# Substitutions in a nanobody directed at competence protein TfoX

A glutamate sits in a loop just beyond a pair of helical leucines in the bacterial competence protein TfoX. It marks one side of the site considered here, which combines nonpolar side chains, acidic groups and exposed backbone. The binder is a 118-residue nanobody.

Target sequence, possibly a single domain: MKNLGPKSREWLASVGVHSWDDVARLGVVETYKMVKEAYPEKVTLNMLYGLQAGLLEIPWNELPQDIKDELKRQVEEM

Starting nanobody: QVQLQESGGGLVQAGGSLRLSCAASGSISSISIMGWYRQAPGKEREFVAAITYRGTTIYADSVKGRFTISRDNAKNTVYLQMNSLKPEDTAVYYCAVSDIRRNGKLYWGQGTQVTVSS

All structures and outcomes are computed, and none has been tested experimentally. Numbering is sequential along each chain and follows no antibody scheme.

Initially, nanobody framework residues Tyr37, Arg45 and Phe47 gather around target Leu56 and Glu57. CDR2 lies against target Pro64, while CDR3 spans the Ile67–Gln74 helix and the segment around Val28. Each candidate carries one nanobody substitution and is compared with the incumbent, the best design so far.

## R54K

The R54K variant is predicted to bind about as well as the incumbent. Arginine and lysine at this CDR2 position both merely graze target Asp66, so the two long, positive side chains appear interchangeable. The incumbent stays.

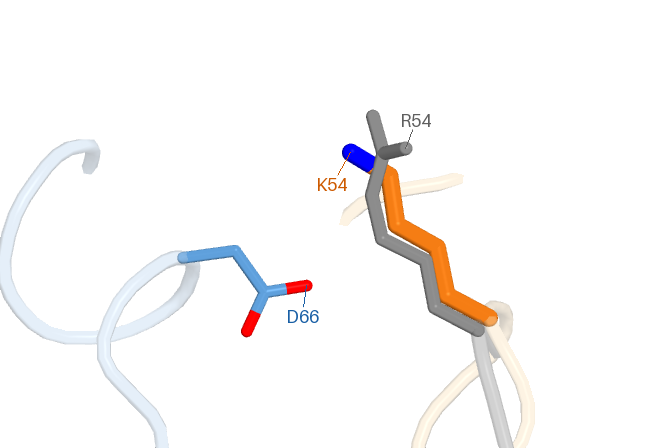
R54K beside target Asp66, with the old side chain gray, the new one orange and target residues blue. In every panel, a dashed line is a polar contact in that particular model; a bond that most other predictions lack is treated as absent in the text.

## I58H

If the binder takes on I58H, its engagement with the target will likely be impaired. In CDR2, the nanobody's Ile58 rests against the target's Ile58, Glu62 and Pro64. Histidine keeps the first and reaches Pro59, but leaves Glu62 and Pro64. A flat, polar ring probably fits this patch less well than a branched hydrocarbon, and it is rejected.

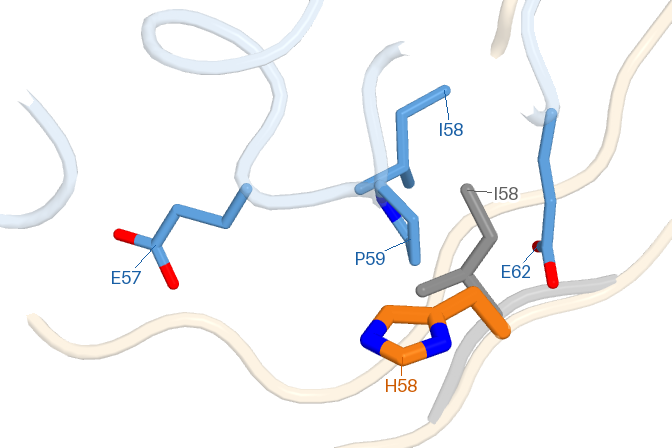
I58H with target Glu57, Ile58, Pro59 and Glu62, the old binder superimposed on the new pose.

## I58V

With I58V, predicted affinity is neither gained nor lost. The shorter valine gives up target Ile58 but retains Glu62 and Pro64. Taken with histidine, this suggests that those two contacts matter more. Isoleucine remains.

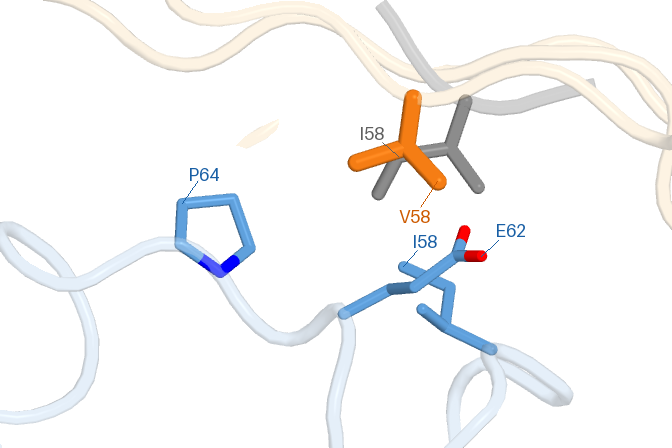
I58V with target Ile58, Glu62 and Pro64.

## I100R

The I100R variant is a weaker binder than the incumbent in the prediction. Ile100 of CDR3 nestles among target Gln52, Ile67, Glu70 and Leu71, and its backbone hydrogen-bonds to Gln74. Arginine loses these interactions, only brushing Val29 and Gln74. The partly nonpolar recess seems unable to accommodate a long, charged side chain, so isoleucine is kept.

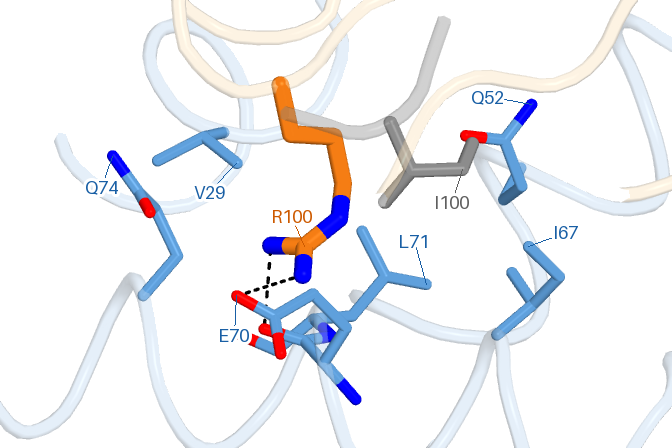
I100R with target Val29, Gln52, Ile67, Glu70, Leu71 and Gln74.

## R101L

Should the binder adopt R101L, its engagement is expected to suffer. Arg101 of CDR3 lies against target Glu70 and forms a salt bridge with it, although the like-charged Arg73 is nearby. Leucine makes only glancing contact with Glu70 and Gln74. It probably fails because it removes the ion pair and leaves a hydrocarbon beside a polar surface. Arginine stays.

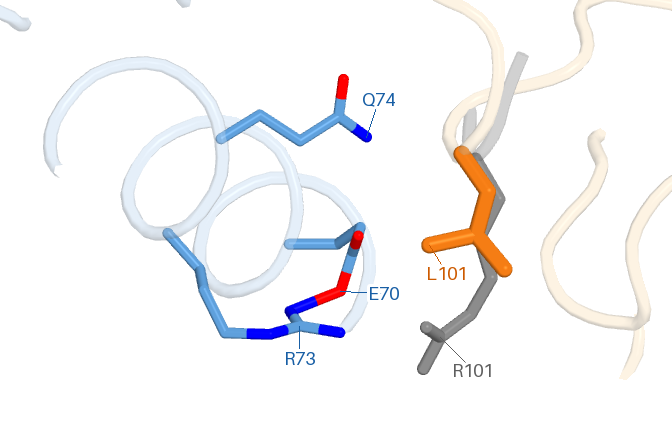
R101L with target Glu70, Arg73 and Gln74.

## S98P

As a result of S98P, predicted affinity is lost. Ser98 of CDR3 sits at the edge of contact with target Gln52 and Leu56. Proline presses against Leu56, but nanobody Ile33 loses that same partner, and Ile31 leaves target Glu70. The rigid ring may gain its contact at its neighbors' expense, and it is discarded.

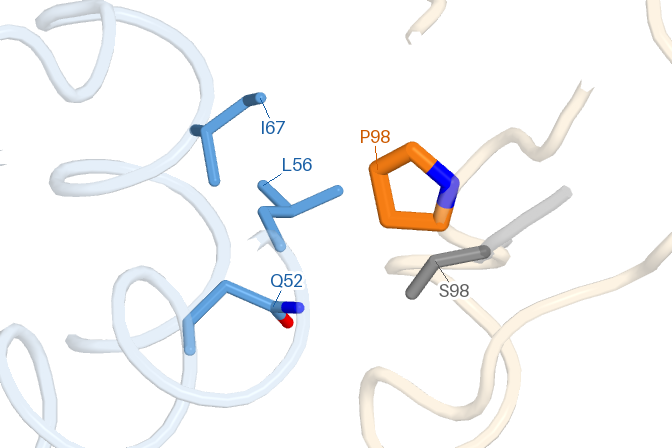
S98P with target Gln52, Leu56 and Ile67.

## N103M

The N103M variant is modelled as a weaker binder than the incumbent. The side chain of Asn103, in CDR3, hydrogen-bonds to the backbone of target Leu26, Val29 and Glu30, while its main chain pairs with Val28. Methionine pairs its main chain with Val28 and Val29 but forfeits the side-chain bonds. A long, nonpolar group may be ill suited to this exposed backbone. Asparagine is retained.

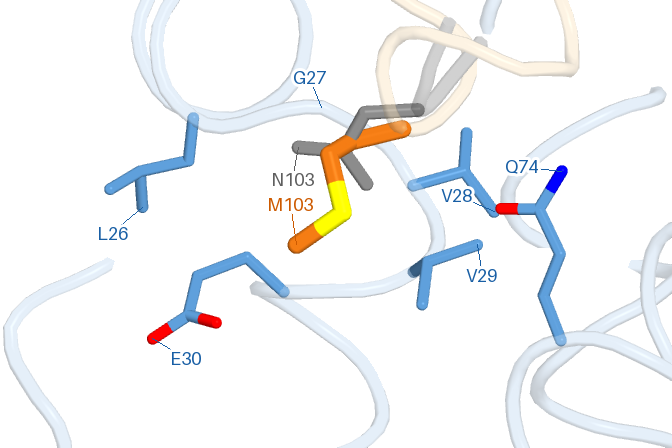
N103M with target Leu26 through Glu30 and Gln74.

## N103H

If the binder takes on N103H, its engagement will likely be preserved. Histidine also loses the side-chain bonds, pairs its main chain with target Val28 and Val29, and lies against Val29. Losing those bonds therefore cannot alone explain the methionine result, and the contacts do not clearly separate the two cases. The incumbent is unchanged.

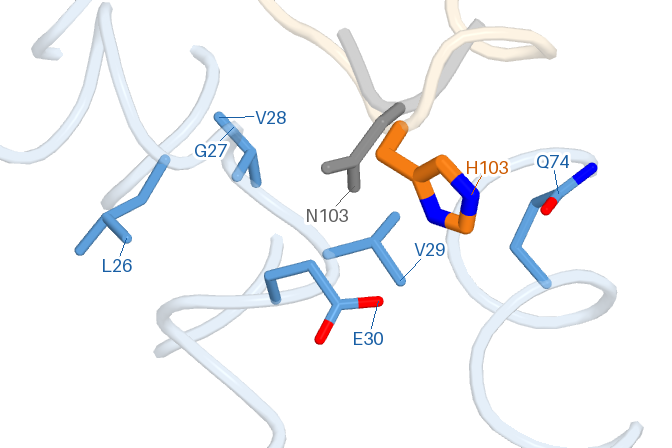
N103H with target Leu26 through Glu30 and Gln74.

## I100N

Under I100N, computed affinity holds roughly level. Asparagine only skims target Gln52, Ile67, Leu71 and Gln74, but the backbone of nanobody Gly104 gains a hydrogen bond to Gln52, which may compensate. Isoleucine stays, though its packing looks dispensable: arginine's problem was more plausibly length or charge.

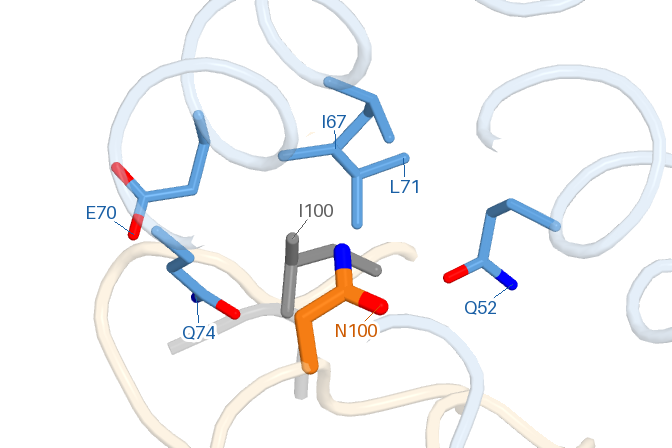
I100N with target Gln52, Ile67, Glu70, Leu71 and Gln74.

## T52G

The T52G variant is predicted to be no different from the incumbent in binding. Thr52 of CDR2 leans on target Pro64, whereas glycine has no persistent partner. Nanobody Ile33 picks up Pro64, perhaps covering the loss. Threonine remains.

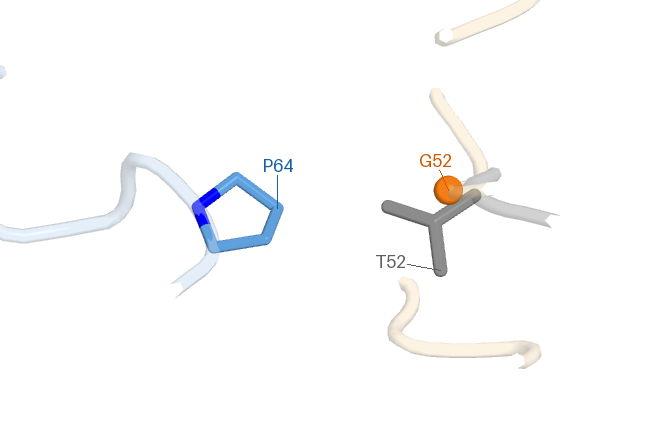
T52G beside target Pro64.

## S98I

If the binder acquires S98I, its engagement will likely be impaired. Isoleucine turns serine's marginal contacts into packing against target Leu55 and Leu56, while nanobody Asn103 loses its bond to the backbone of target Val29. As with proline, added nonpolar contact brings no benefit, suggesting that this position suits a small, polar residue. Serine is kept.

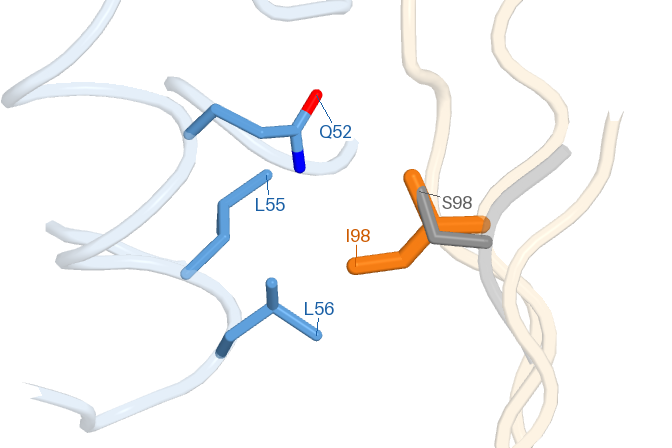
S98I with target Gln52, Leu55 and Leu56.

## Y53W

As a result of Y53W, predicted affinity is gained. Tyr53 of CDR2 has no lasting target contact, but tryptophan lies across Asp66, Ile67 and Glu70. Nanobody Ile33 and Thr52 also reach this helix, and Thr56 hydrogen-bonds to target Asp66, although some framework contacts with Glu57 lapse. The broad indole probably covers helical surface that tyrosine could not. This candidate becomes the incumbent.

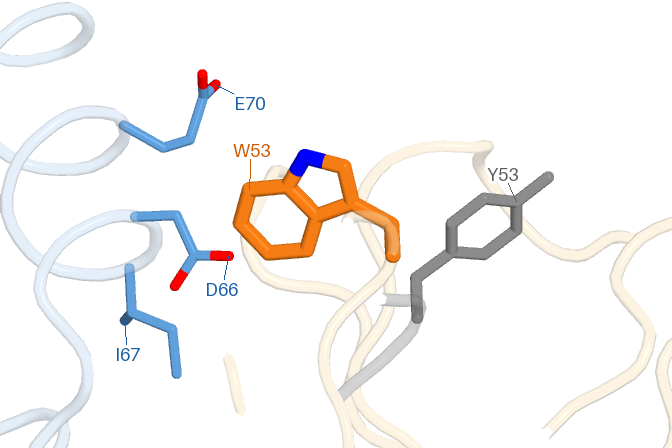
Y53W with target Asp66, Ile67 and Glu70.

## R54N

The R54N variant is expected to bind more weakly than the new incumbent. Arg54 now lies against target Asp66, and asparagine replaces that packing with a hydrogen bond. Since lysine was tolerated earlier, length or positive charge may be what counts beside this acidic residue. Arginine stays.

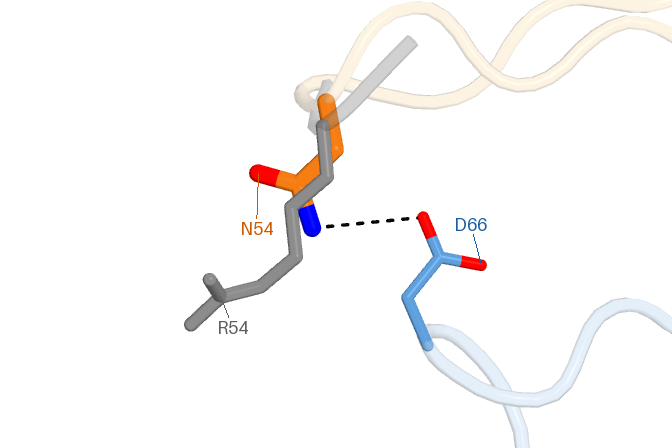
R54N beside target Asp66.

## R101G

If the binder takes on R101G, its engagement will likely be maintained. Glycine gives up the salt bridge to target Glu70, escapes Arg73 and scarcely reaches Gln74. New hydrogen bonds, from nanobody Ser98 to target Gln52 and between the backbones of nanobody Asn103 and target Val29, may offset the loss. Glycine also exposes no hydrocarbon side chain, unlike leucine. With no advantage, it is not carried forward.

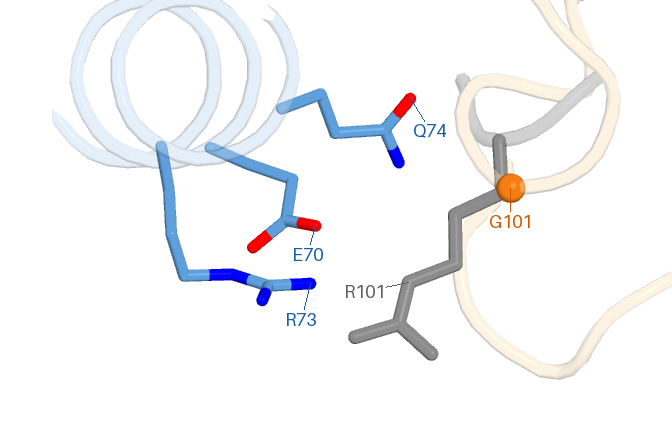
R101G with target Glu70, Arg73 and Gln74.

## I33L

With I33L, modelled affinity increases. Isoleucine and leucine at this CDR1 position both contact target Leu56 and Ile67, so a change of partners does not explain the gain. Moving the branch point may improve the fit between these nonpolar residues, and nanobody Ile100 now settles against target Ile67 and Glu70 while leaving Gln52. The incumbent becomes Y53W/I33L.

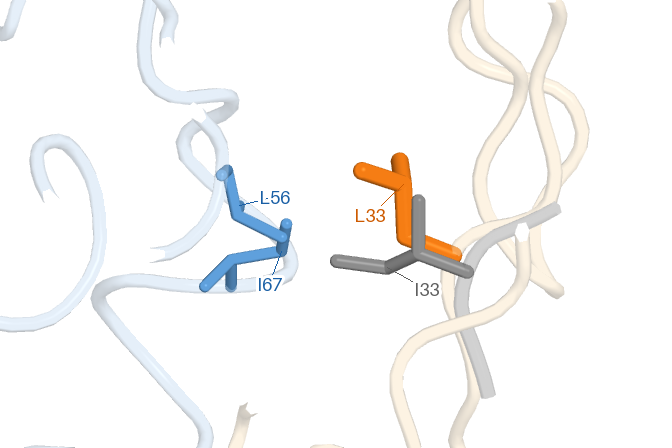
I33L with target Leu56 and Ile67.

## R101G on Y53W/I33L

In this background, the R101G variant is predicted to be a weaker binder than the incumbent. The salt bridge to target Glu70 disappears again, but the earlier compensating hydrogen bonds are not gained, and nanobody Ile58 leaves target Glu62. The cost of removing arginine thus appears to depend on the surrounding sequence. Arg101 is retained.

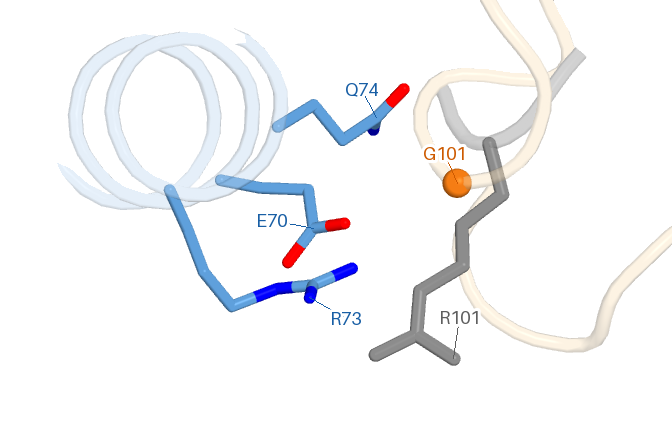
R101G in the Y53W/I33L background, with target Glu70, Arg73 and Gln74.

## W53I

Should the binder adopt W53I, its engagement is expected to weaken. Isoleucine abandons tryptophan's contacts with target Asp66, Ile67 and Glu70, and nanobody Leu33 also loses Ile67. Neither tyrosine nor isoleucine holds on to this helix, which suggests that indole's size and shape matter beyond simple hydrophobicity. Tryptophan stays.

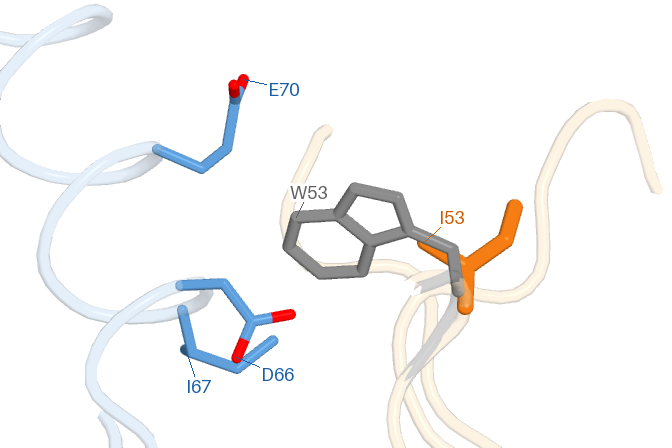
W53I with target Asp66, Ile67 and Glu70.

## N103G

As a result of N103G, computed affinity rises. In the incumbent, Asn103 retains only its main-chain bond to target Val28. Glycine bonds through its backbone to Val28, Val29 and Gln74. Nanobody Ser98 gains a hydrogen bond to target Gln52, and Tyr37 packs against Leu56 and Glu57, although Ile31 and Trp53 leave Glu70. Removing the side chain probably lets CDR3 seat more closely. The incumbent becomes Y53W/I33L/N103G.

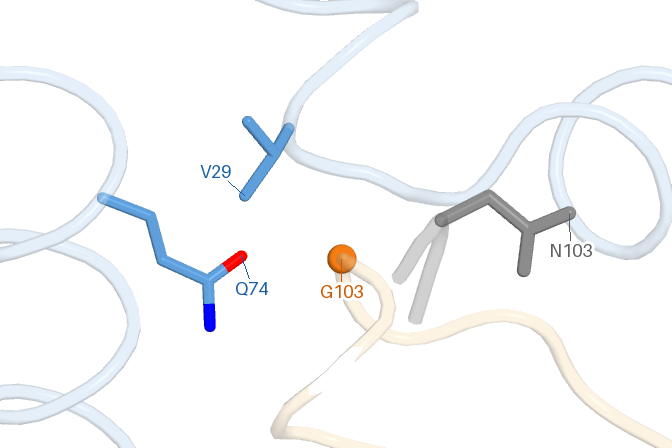
N103G with target Val29 and Gln74, the old binder superimposed on the new pose.

## G103W

The G103W variant is a weaker binder than the incumbent in the model. Tryptophan loses all of glycine's backbone hydrogen bonds and only grazes target Ala24 and Leu55. Nanobody Ser98 loses its bond to target Gln52, and Ile100 leaves Leu71. The bulky ring probably displaces the loop, so glycine is kept.

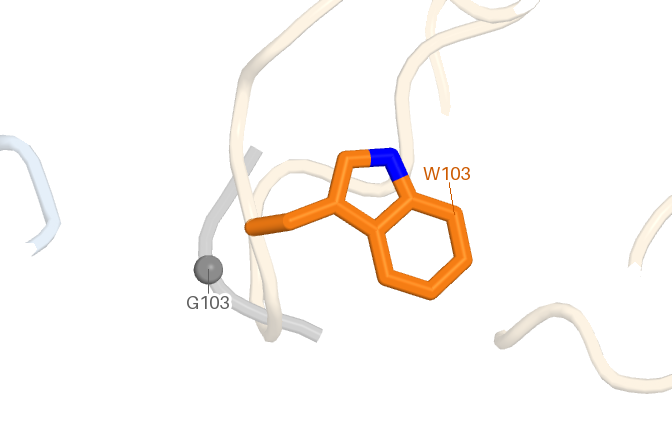
G103W, with the old binder superimposed on the new pose and no target residue near enough to be drawn.

## The resulting design

The best design is I33L/Y53W/N103G. It is predicted to bind far better than the starting nanobody, and its interface is modelled with confidence.

Final nanobody: QVQLQESGGGLVQAGGSLRLSCAASGSISSISLMGWYRQAPGKEREFVAAITWRGTTIYADSVKGRFTISRDNAKNTVYLQMNSLKPEDTAVYYCAVSDIRRGGKLYWGQGTQVTVSS

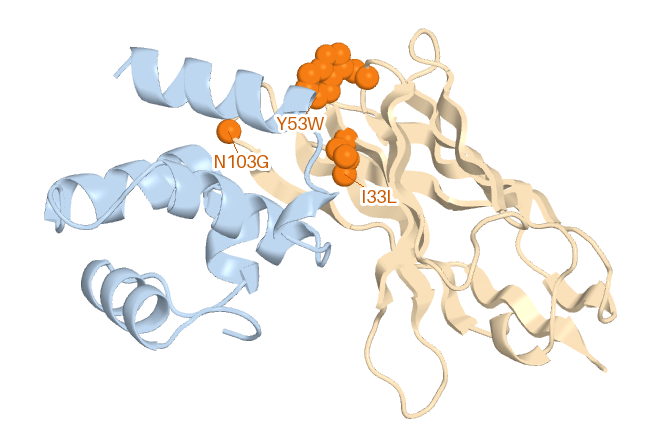
The final complex, with the target pale blue, the binder pale orange and the side chains that differ from the start as orange spheres.

## What this target asks of a binder

The predictions favor a nonpolar center around target Leu56 and Ile67, served by leucine at nanobody position 33 and tryptophan at 53. Ile100 extends this packing to target Leu71, although asparagine is tolerated. At nanobody position 58, isoleucine or valine suits target Pro64.

Around that center, the predictions favor positive side chains facing acidic ones: nanobody Arg101 at target Glu70, and arginine or lysine at position 54 near target Asp66. Framework Tyr37, Glu44 and Arg45 engage target Leu56, Lys2 and Glu57 respectively, but their importance is untested by substitution.

In CDR3, the predictions favor small residues: serine at 98 to hydrogen-bond with target Gln52, and glycine at 103 to offer its backbone to target Val28, Val29 and Gln74. They disfavor proline or isoleucine at 98, methionine or tryptophan at 103, arginine at 100, leucine at 101, histidine at 58, asparagine at 54 and isoleucine at 53. Glycine at 101 is also disfavored once Leu33 is present.